# Refining a nanobody against a Bradyrhizobium DUF3297 protein

The target is a DUF3297 family protein from an unclassified Bradyrhizobium: MTDQLPDRLSVDPKSPYYNADVLARDIGIRFKGVEKDNVEEYCVSEGWVRVPVGTAKDRFGNPMTIKLSGPVEPYFRDKT

The starting nanobody, numbered sequentially along its chain: QVQLQESGGGLEQPGGSLRLSCATSGVTSDIEFMGWYRQAPGKQRELVATFYDGGPTLYADFVEGRFTISRDNAKNTVYLQMNGLRPEDTAVYYCHAATKYRRGRPPDEYWGQGTQVTVSS

Backbone model:
């Protein structure tokens, strides 16, 4: 049984990196060696995560997000 | 648990400058974002600028390079330098802090009382 997380994954259904089957699993993200909650998108090969800015919205009501550069390690929490 | 106190607002002419200050106190170890919002009469509160803790800054598009957010950790103070002021910048400016996301809970948010900035010819 081979379970691998994709290099890049987004929770946004409009993103080409959205994957409902993967997102149905319990996924953790370590960023710079520390558990990071509320990650909306990650990319391992490029080394970044995207997170919302608190509860801020743009003028269209969409969550404002910020990209943080650094090492990313996604993992499945349900593999114990 | 976090207290925020703004100062530095006032009346200014178009093209003028103001520097806003936000003194912080209390427990800040859990703060993920700190920055400035504004609210004009009859409008919704909107982000002006914010720091991510230990990381990058984000400015709203309307800032257009005119404002600069900065901090002095020794004084526990965050600043907003406002240059090239325009009448549309007239608003109450609020200092804001948000805690880290917790699973199943929205971030806690803290607001100052606000400082009025008025830009008129």
């Amino acid at each position: 049984m081979t379970d691998q997380l994709p290099d890049r994954l987004s929770v946004d259904p409009k993103s080409p990196y959205y994957n409902a089957d993967v997102l149905a699993r319990d996924i953790g993200i370590r960023f710079k060696g520390v558990e990071k909650d509320n990650v909306e998108e990650y990319c391992v090969s490029e080394g970044w995560v995207r997170v919302p800015v608190g509860t801020a919205k743009d003028r269209f009501g969409n969550p404002m997000t910020i990209k943080l550069s650094g090492p990313v390690e996604p993992y499945f929490r349900d593999k114990t | 648990q976090v207290q925020l106190q703004e100062s530095g607002g006032g009346l200014e002419q178009p093209g003028g400058s103001l520097r806003l200050s936000c003194a912080t106190s209390g427990v800040t170890s859990d703060i993920e974002f700190m920055g400035w919002y504004r609210q004009a009469p009859g409008k919704q509160r909107e982000l002006v600028a914010t720091f991510y803790d230990g990381g990058p800054t984000l400015y709203a598009d309307f800032v257009e390079g005119r404002f600069t957010i900065s901090r002095d950790n020794a004084k526990n103070t965050v600043y907003l330098q406002m240059n090239g002021l325009r009448p549309e910048d007239t608003a109450v400016y609020y200092c804001h802090a948000a805690t880290k996301y917790r699973r199943g809970r929205p971030p806690d948010e803290y607001w100052g009382q606000g400082t009025q900035v008025t830009v008129s010819s």

Every structure and binding outcome here is a computer prediction, not a measurement.

## S29V+G54D+T57P

Problem: Should I prioritize S29V+G54D+T57P when choosing which binders to make?

Solution: No, predicted binding falls. The binder's S29 (CDR1) and G54 (CDR2) have no stable contacts, and T57 (CDR2) only grazes target I66, so lost contacts explain little. The mutant cannot be placed reliably on the target. Removing a flexible glycine and adding a rigid proline may distort CDR2. The starting design remains the incumbent.

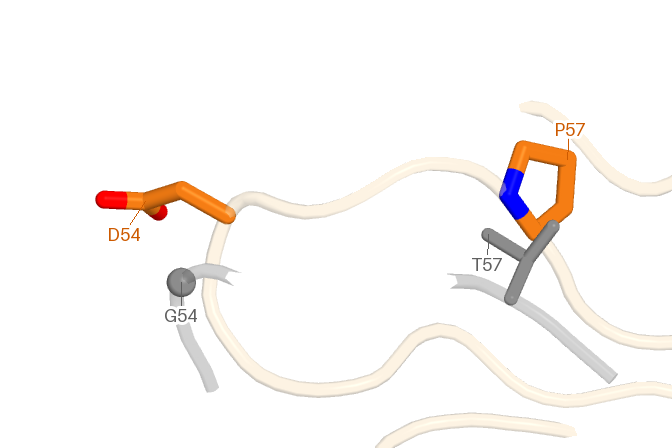
Binder substitutions T57P and G54D, with old side chains gray and new ones orange; target residues, blue in other close-ups, are too distant to draw. The close-ups each come from a single predicted structure, whose polar contacts are dashed; only those that persist from model to model count as bonds in the text.

## F33Y+P56T+Y101S

Problem: Is binding increased, decreased or unchanged by F33Y+P56T+Y101S?

Solution: Decreased, in the prediction. In the incumbent, F33 (CDR1) rests against target P52, V53 and I66, P56 (CDR2) against target I66 and L68, and Y101 (CDR3) against target D37 and N38. The mutant has no dependable pose. Hydroxyls beside a hydrophobic patch could be costly, as could losing the CDR3 ring.

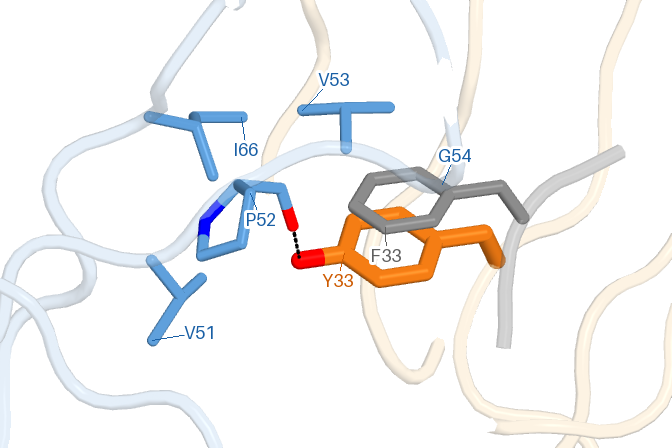
Binder F33Y with target V51, P52, V53, G54 and I66.

## T28I+R103P

Problem: Does T28I+R103P favor or disfavor binding?

Solution: It is predicted to disfavor binding. The binder's T28 (CDR1) has no lasting contact, while R103 (CDR3) forms a salt bridge with target D26, close to the positive target R77. The mutant's placement is uncertain, but proline cannot keep that bridge and may bend the loop.

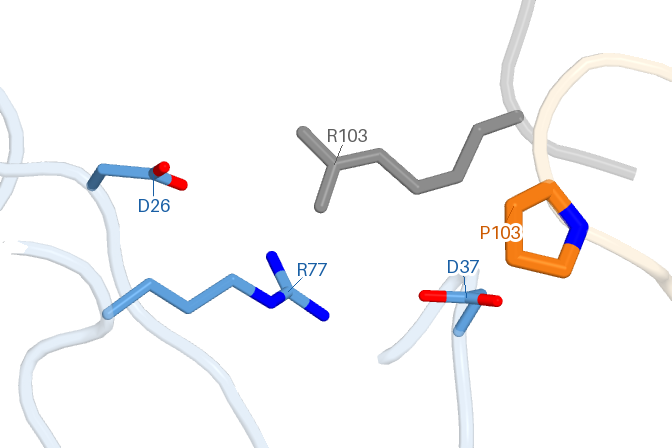
Binder R103P with target D26, D37 and R77.

## T28I+D108E

Problem: Is T28I+D108E worth prioritizing?

Solution: No, computed binding drops. Neither T28 nor the binder's D108 (CDR3) steadily touches the target, and the mutant finds no convincing pose. The contacts do not explain this loss.

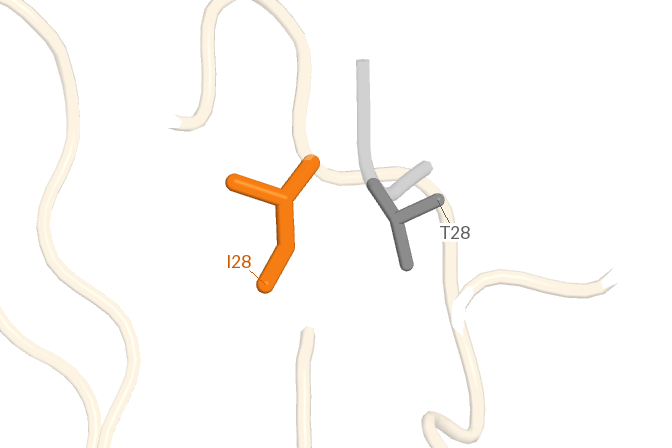
Binder T28I, with no target residue near enough to draw.

## Y52F+L58T

Problem: How should the effect of Y52F+L58T be classified?

Solution: As a predicted decrease in binding. In CDR2, Y52 hydrogen-bonds to target K36 and leans on target L68, while L58 meets target M64. Phenylalanine lacks the hydroxyl, and threonine offers methionine less nonpolar surface. Either could matter, though the mutant's geometry is unresolved.

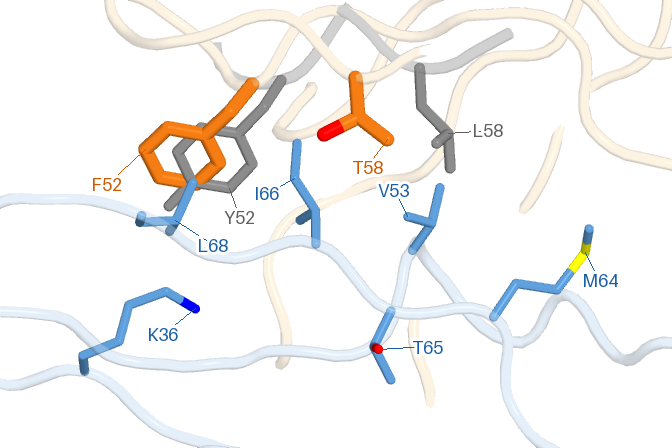
Binder Y52F and L58T with target K36, M64, I66 and L68.

## T50M+T57F

Problem: Does T50M+T57F help or hinder binding?

Solution: It hinders modelled binding. These CDR2 threonines make only glancing contact, T50 with target V53 and T57 with target I66. Larger hydrophobic side chains could in principle reach further, but no reliable pose emerges, and the old contacts leave the cause open.

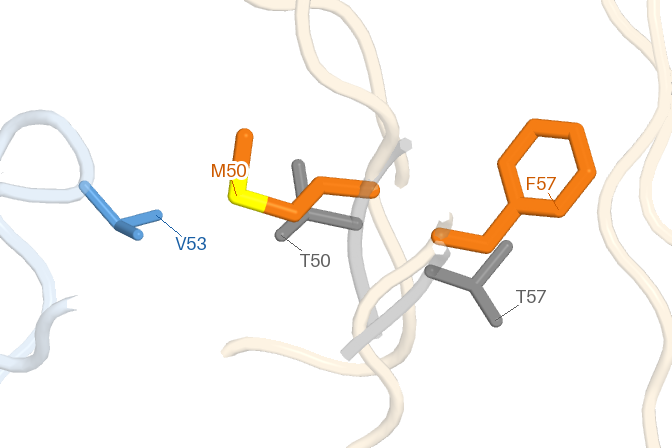
Binder T50M and T57F with target V53.

## T50E+L58S+Y101Q

Problem: Should T50E+L58S+Y101Q move up the queue?

Solution: No, predicted binding falls sharply. The incumbent's T50 brushes target V53, L58 lies against target M64, and Y101 covers target D37 and N38. The new contacts cannot be trusted, but a charge near valine and a small polar group near methionine plausibly suit this nonpolar surface poorly.

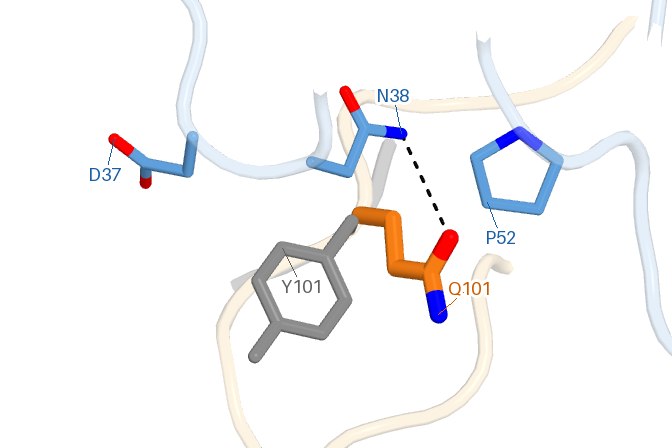
Binder Y101Q with target D37, N38 and P52.

## P56K+R103P

Problem: Does P56K+R103P raise binding, lower it or leave it alone?

Solution: It greatly lowers computed binding. The substitutions remove the binder's proline ring from beside target I66 and L68, and its salt bridge to target D26. No clear pose results. Both mutants carrying R103P lose, which casts suspicion on it, though neither isolates it.

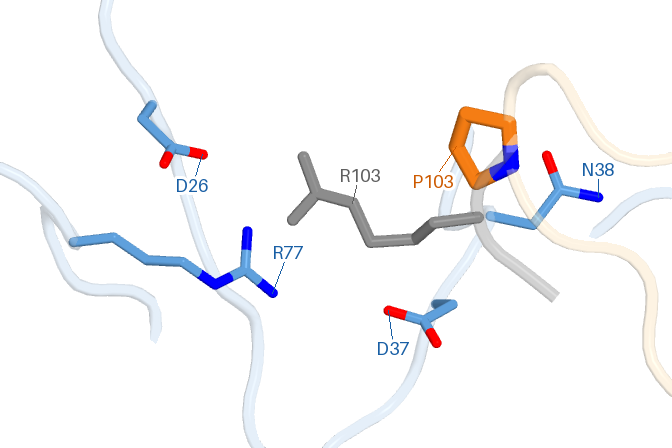
Binder R103P, laid onto the incumbent's pose, with target D26, D37, N38 and R77.

## F33Y+P56K

Problem: Is F33Y+P56K favorable for binding?

Solution: It is predicted to be strongly unfavorable. The binder's F33 and P56 both touch target I66, within a hydrophobic patch that includes V53 and L68. Adding a hydroxyl and a charge together may bring too much polarity there, although the mutant cannot be positioned with confidence.

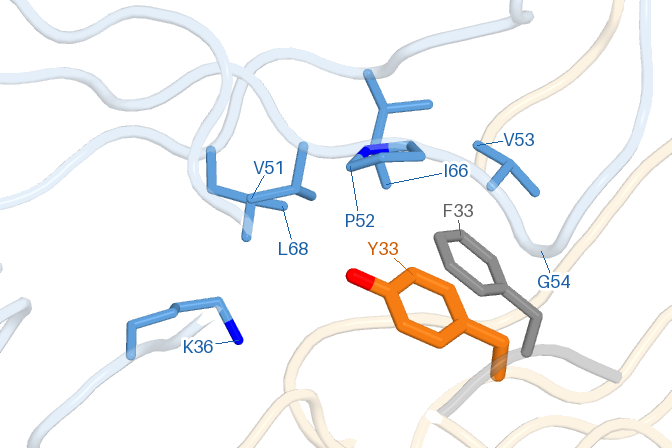
Binder F33Y with target P52, V53, I66, L68 and their neighbors.

## A98L+K100P

Problem: Should I prioritize A98L+K100P?

Solution: Yes, predicted binding rises, and this mutant becomes the incumbent. Neither CDR3 position had a stable contact. Now L98 just reaches target G54, while P100 still has none.

Elsewhere, binder L47 gains contact with target A56, and binder T50 with target V53. Binder F33 leaves target P52, and binder Y52 and E109 lose their hydrogen bonds to target K36 and T55, respectively. The benefit may be indirect, with leucine's bulk or proline's stiffness reshaping CDR3.

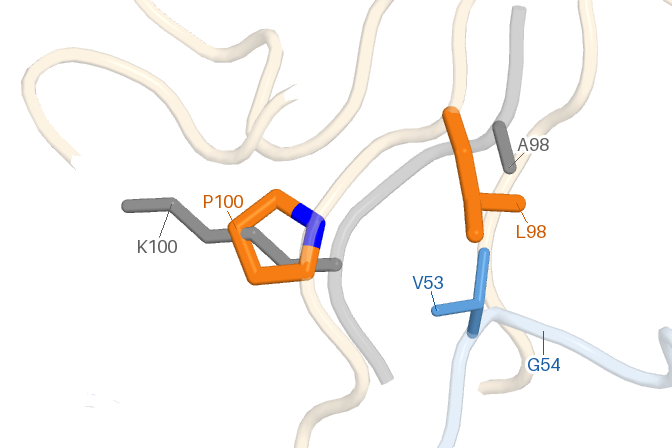
Binder A98L and K100P with target V53 and G54.

## T50V+T57S+R103H

Problem: Is binding increased, decreased or unchanged by T50V+T57S+R103H?

Solution: Greatly decreased, by prediction. Binder V50 keeps the contact with target V53, and S57 still skims target I66. The clearest change is at binder position 103, where histidine trades the salt bridge to target D26 and contact with target R77 for a backbone hydrogen bond to target D37. Losing arginine's reach and charge is a plausible cause.

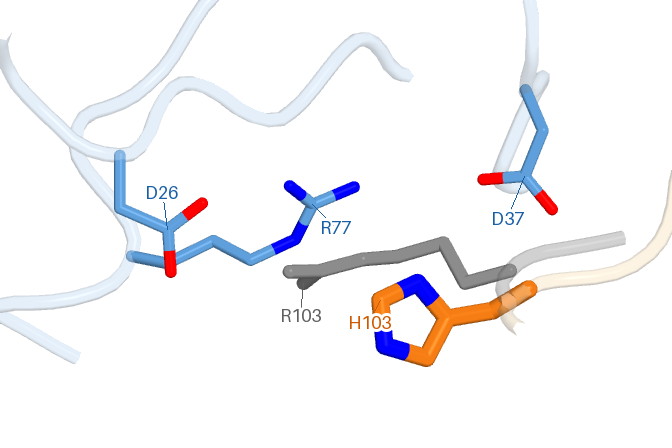
Binder R103H with target D26, D37 and R77.

## Y52R+T57L+L98M

Problem: Does Y52R+T57L+L98M favor or disfavor binding?

Solution: It strongly disfavors modelled binding. The incumbent's Y52 sits against target L68, while T57 and L98 lightly touch target I66 and G54, respectively. The mutant has no trustworthy pose. Replacing an aromatic ring with a charged group beside leucine may be the main cost.

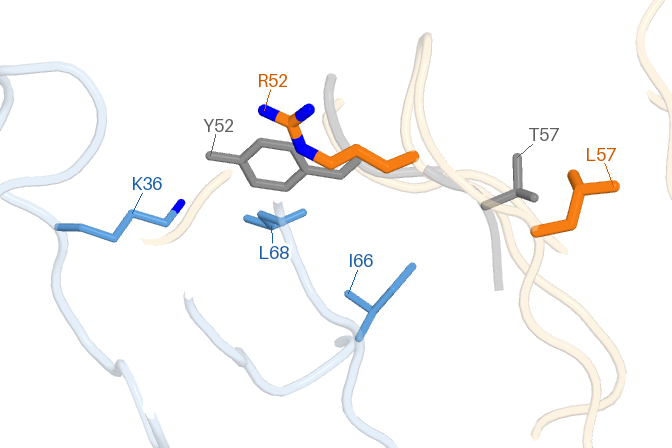
Binder Y52R and T57L with target K36, I66 and L68.

## F33W+Y52L+R103K

Problem: Does F33W+Y52L+R103K deserve priority?

Solution: No, expected binding drops steeply. Binder F33 fits against target V53 and I66, Y52 meets target L68, and R103 pairs with target D26. Each replacement keeps some of the old chemistry but changes the shape, and the mutant's pose is unclear. Precise fit may matter at one or more of these sites.

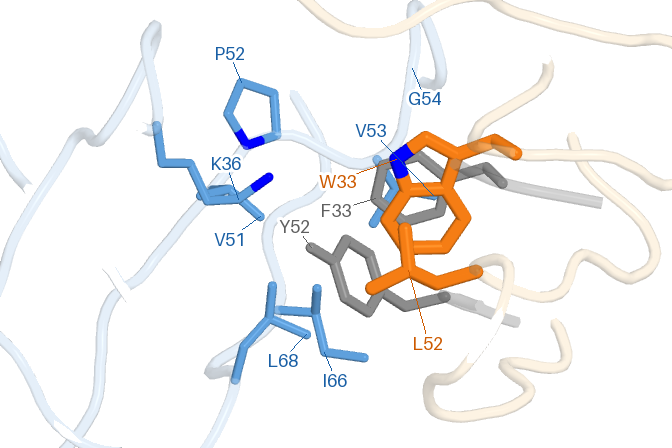
Binder F33W and Y52L with target K36, V53, I66, L68 and their neighbors.

## P56K+Y101N+D108E

Problem: How should the effect of P56K+Y101N+D108E be classified?

Solution: As a predicted increase in binding, making this the incumbent. Binder K56 gives up proline's contacts with target I66 and L68 and hydrogen-bonds to target S69. The smaller N101 stays against target D37 and N38 and adds a backbone-to-backbone hydrogen bond with D37. Binder position 108 still has no stable contact.

The pose also shifts. Binder E32 and D53 now meet target L68, and Y52 reaches target I66, while T50 loosens from target V53. Binder R103 loses its bridge to target D26 and lies along target E35, D37 and R77. P56K appeared in two heavy losses earlier, so either its effect depends on context or its companions outweigh it.

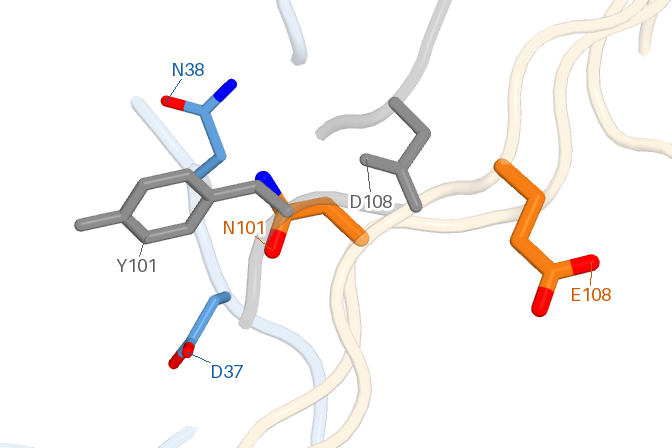
Binder Y101N and D108E with target D37 and N38.

## Y52D+R103E

Problem: Does Y52D+R103E help or hinder binding?

Solution: It severely hinders computed binding. Binder Y52 now covers target I66 and L68, and R103 shares a backbone hydrogen bond with target E35. No credible pose emerges. Aspartate probably suits the hydrophobic pair poorly, and glutamate could be repelled by target E35 and D37 despite the nearby positive R77.

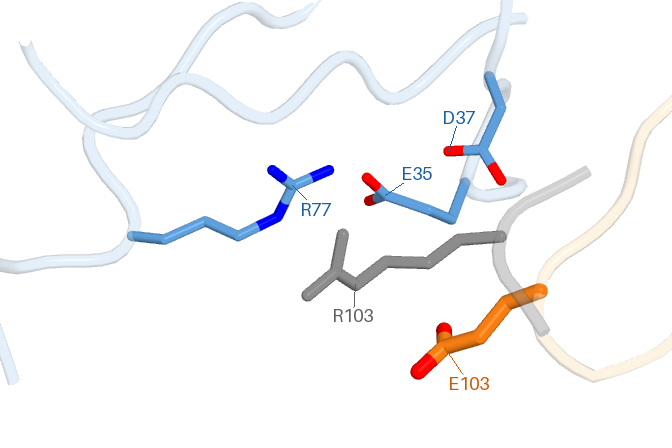
Binder R103E with target E35, D37 and R77.

## T50M+R103T

Problem: Should T50M+R103T be among the first binders made?

Solution: No, predicted binding is far weaker. Binder M50 presses against target V53. T103 keeps the backbone bond to target E35 and hydrogen-bonds to target D37, but no longer reaches target R77.

Binder F33, Y37 and L98 gain contacts, yet framework L47 leaves target A56, and L58 leaves target V53 and M64. Methionine may crowd its neighbors, or threonine may be too short to replace arginine.

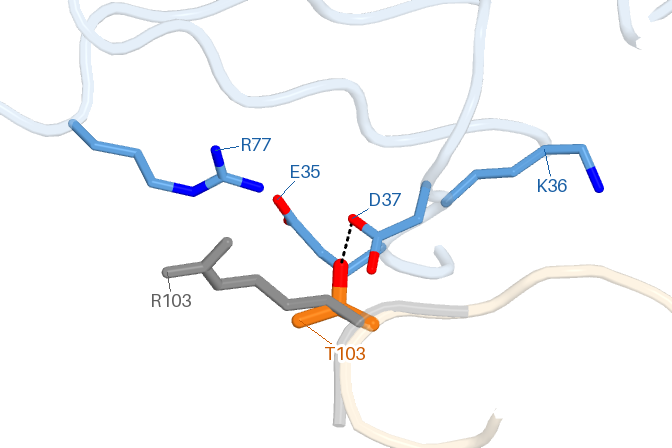
Binder R103T with target E35, K36, D37 and R77.

## P100I+R103K

Problem: Does P100I+R103K raise binding, lower it or leave it alone?

Solution: It lowers modelled binding substantially. Binder I100 grazes target K36, as proline did. K103 keeps the backbone bond to target E35 and adds a salt bridge there, but no longer lies against target D37 and R77. Binder N101 swaps its backbone pairing with target D37 for another hydrogen bond to that backbone, and binder D53 gains a salt bridge to target K32. The new charge pairs apparently cannot make up for losing proline's rigidity, arginine's broad tip, or both.

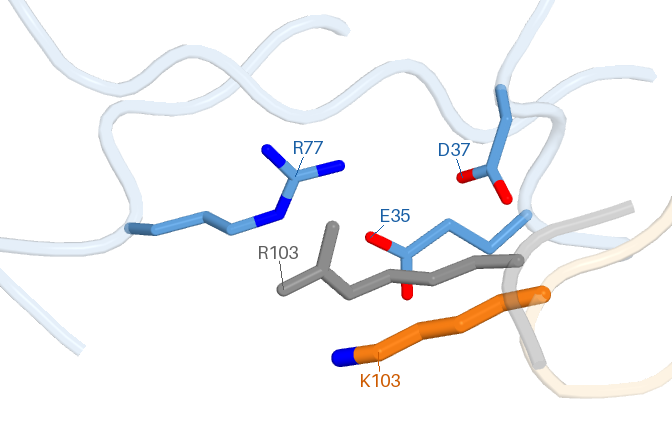
Binder R103K with target E35, D37 and R77.

## D53L+L58Y

Problem: Is D53L+L58Y favorable for binding?

Solution: It is highly unfavorable in the prediction. In CDR2, D53 touches target L68 and hydrogen-bonds to both the backbone and side chain of target S69, while L58 nestles against target V53 and M64. The mutant's placement is unreliable, but leucine's side chain cannot form those bonds, and tyrosine may be too bulky.

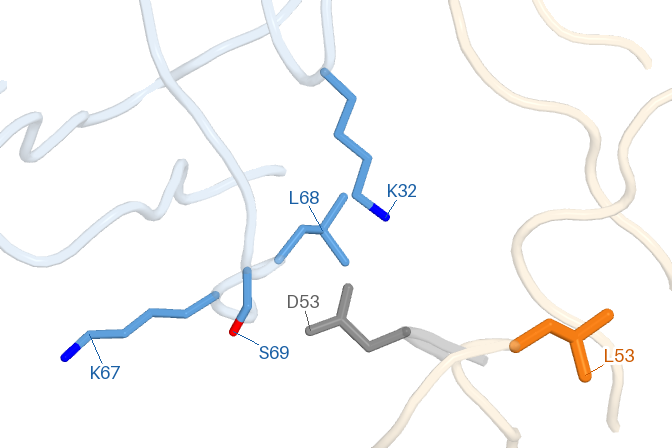
Binder D53L, laid onto the incumbent's pose, with target K32, K67, L68 and S69.

## The final design

The best design carries P56K+A98L+K100P+Y101N+D108E. It is predicted to bind far better than the start, with moderate confidence in the modelled interface.

Its sequence: QVQLQESGGGLEQPGGSLRLSCATSGVTSDIEFMGWYRQAPGKQRELVATFYDGGKTLYADFVEGRFTISRDNAKNTVYLQMNGLRPEDTAVYYCHALTPNRRGRPPEEYWGQGTQVTVSS

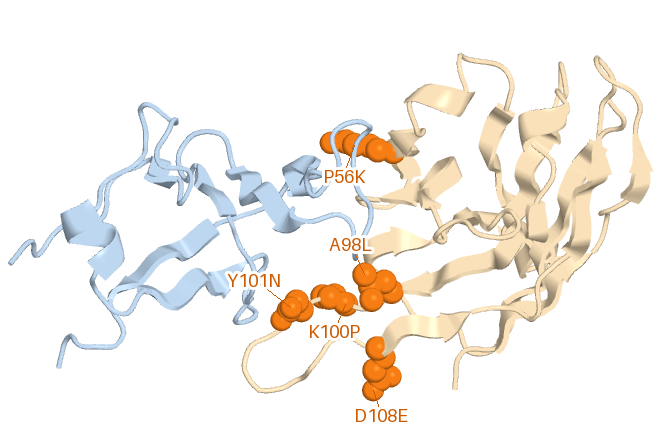
The final complex, with the target pale blue, the binder pale orange and side chains that differ from the start as orange spheres.

## What this target wants from a binder

The predictions favor nonpolar cover for target V53, A56, M64, I66 and L68, supplied by the binder's aromatic F33 and Y52 and aliphatic L47 and L58. At the edge they favor polar partners: binder E32 for target K36, and binder D53 and K56 for target S69.

Along the target's V34 to N38 loop, they favor a CDR3 that pairs backbone to backbone through N101 and R103, with R102 against target V34. Binder L98 and P100 may support that shape.

The predictions argue against replacing binder F33, Y52, L58 or R103, even with similar residues. Every mutant that does so loses, as does every one altering binder T50 or T57. Because the substitutions come in groups, none is individually proven responsible.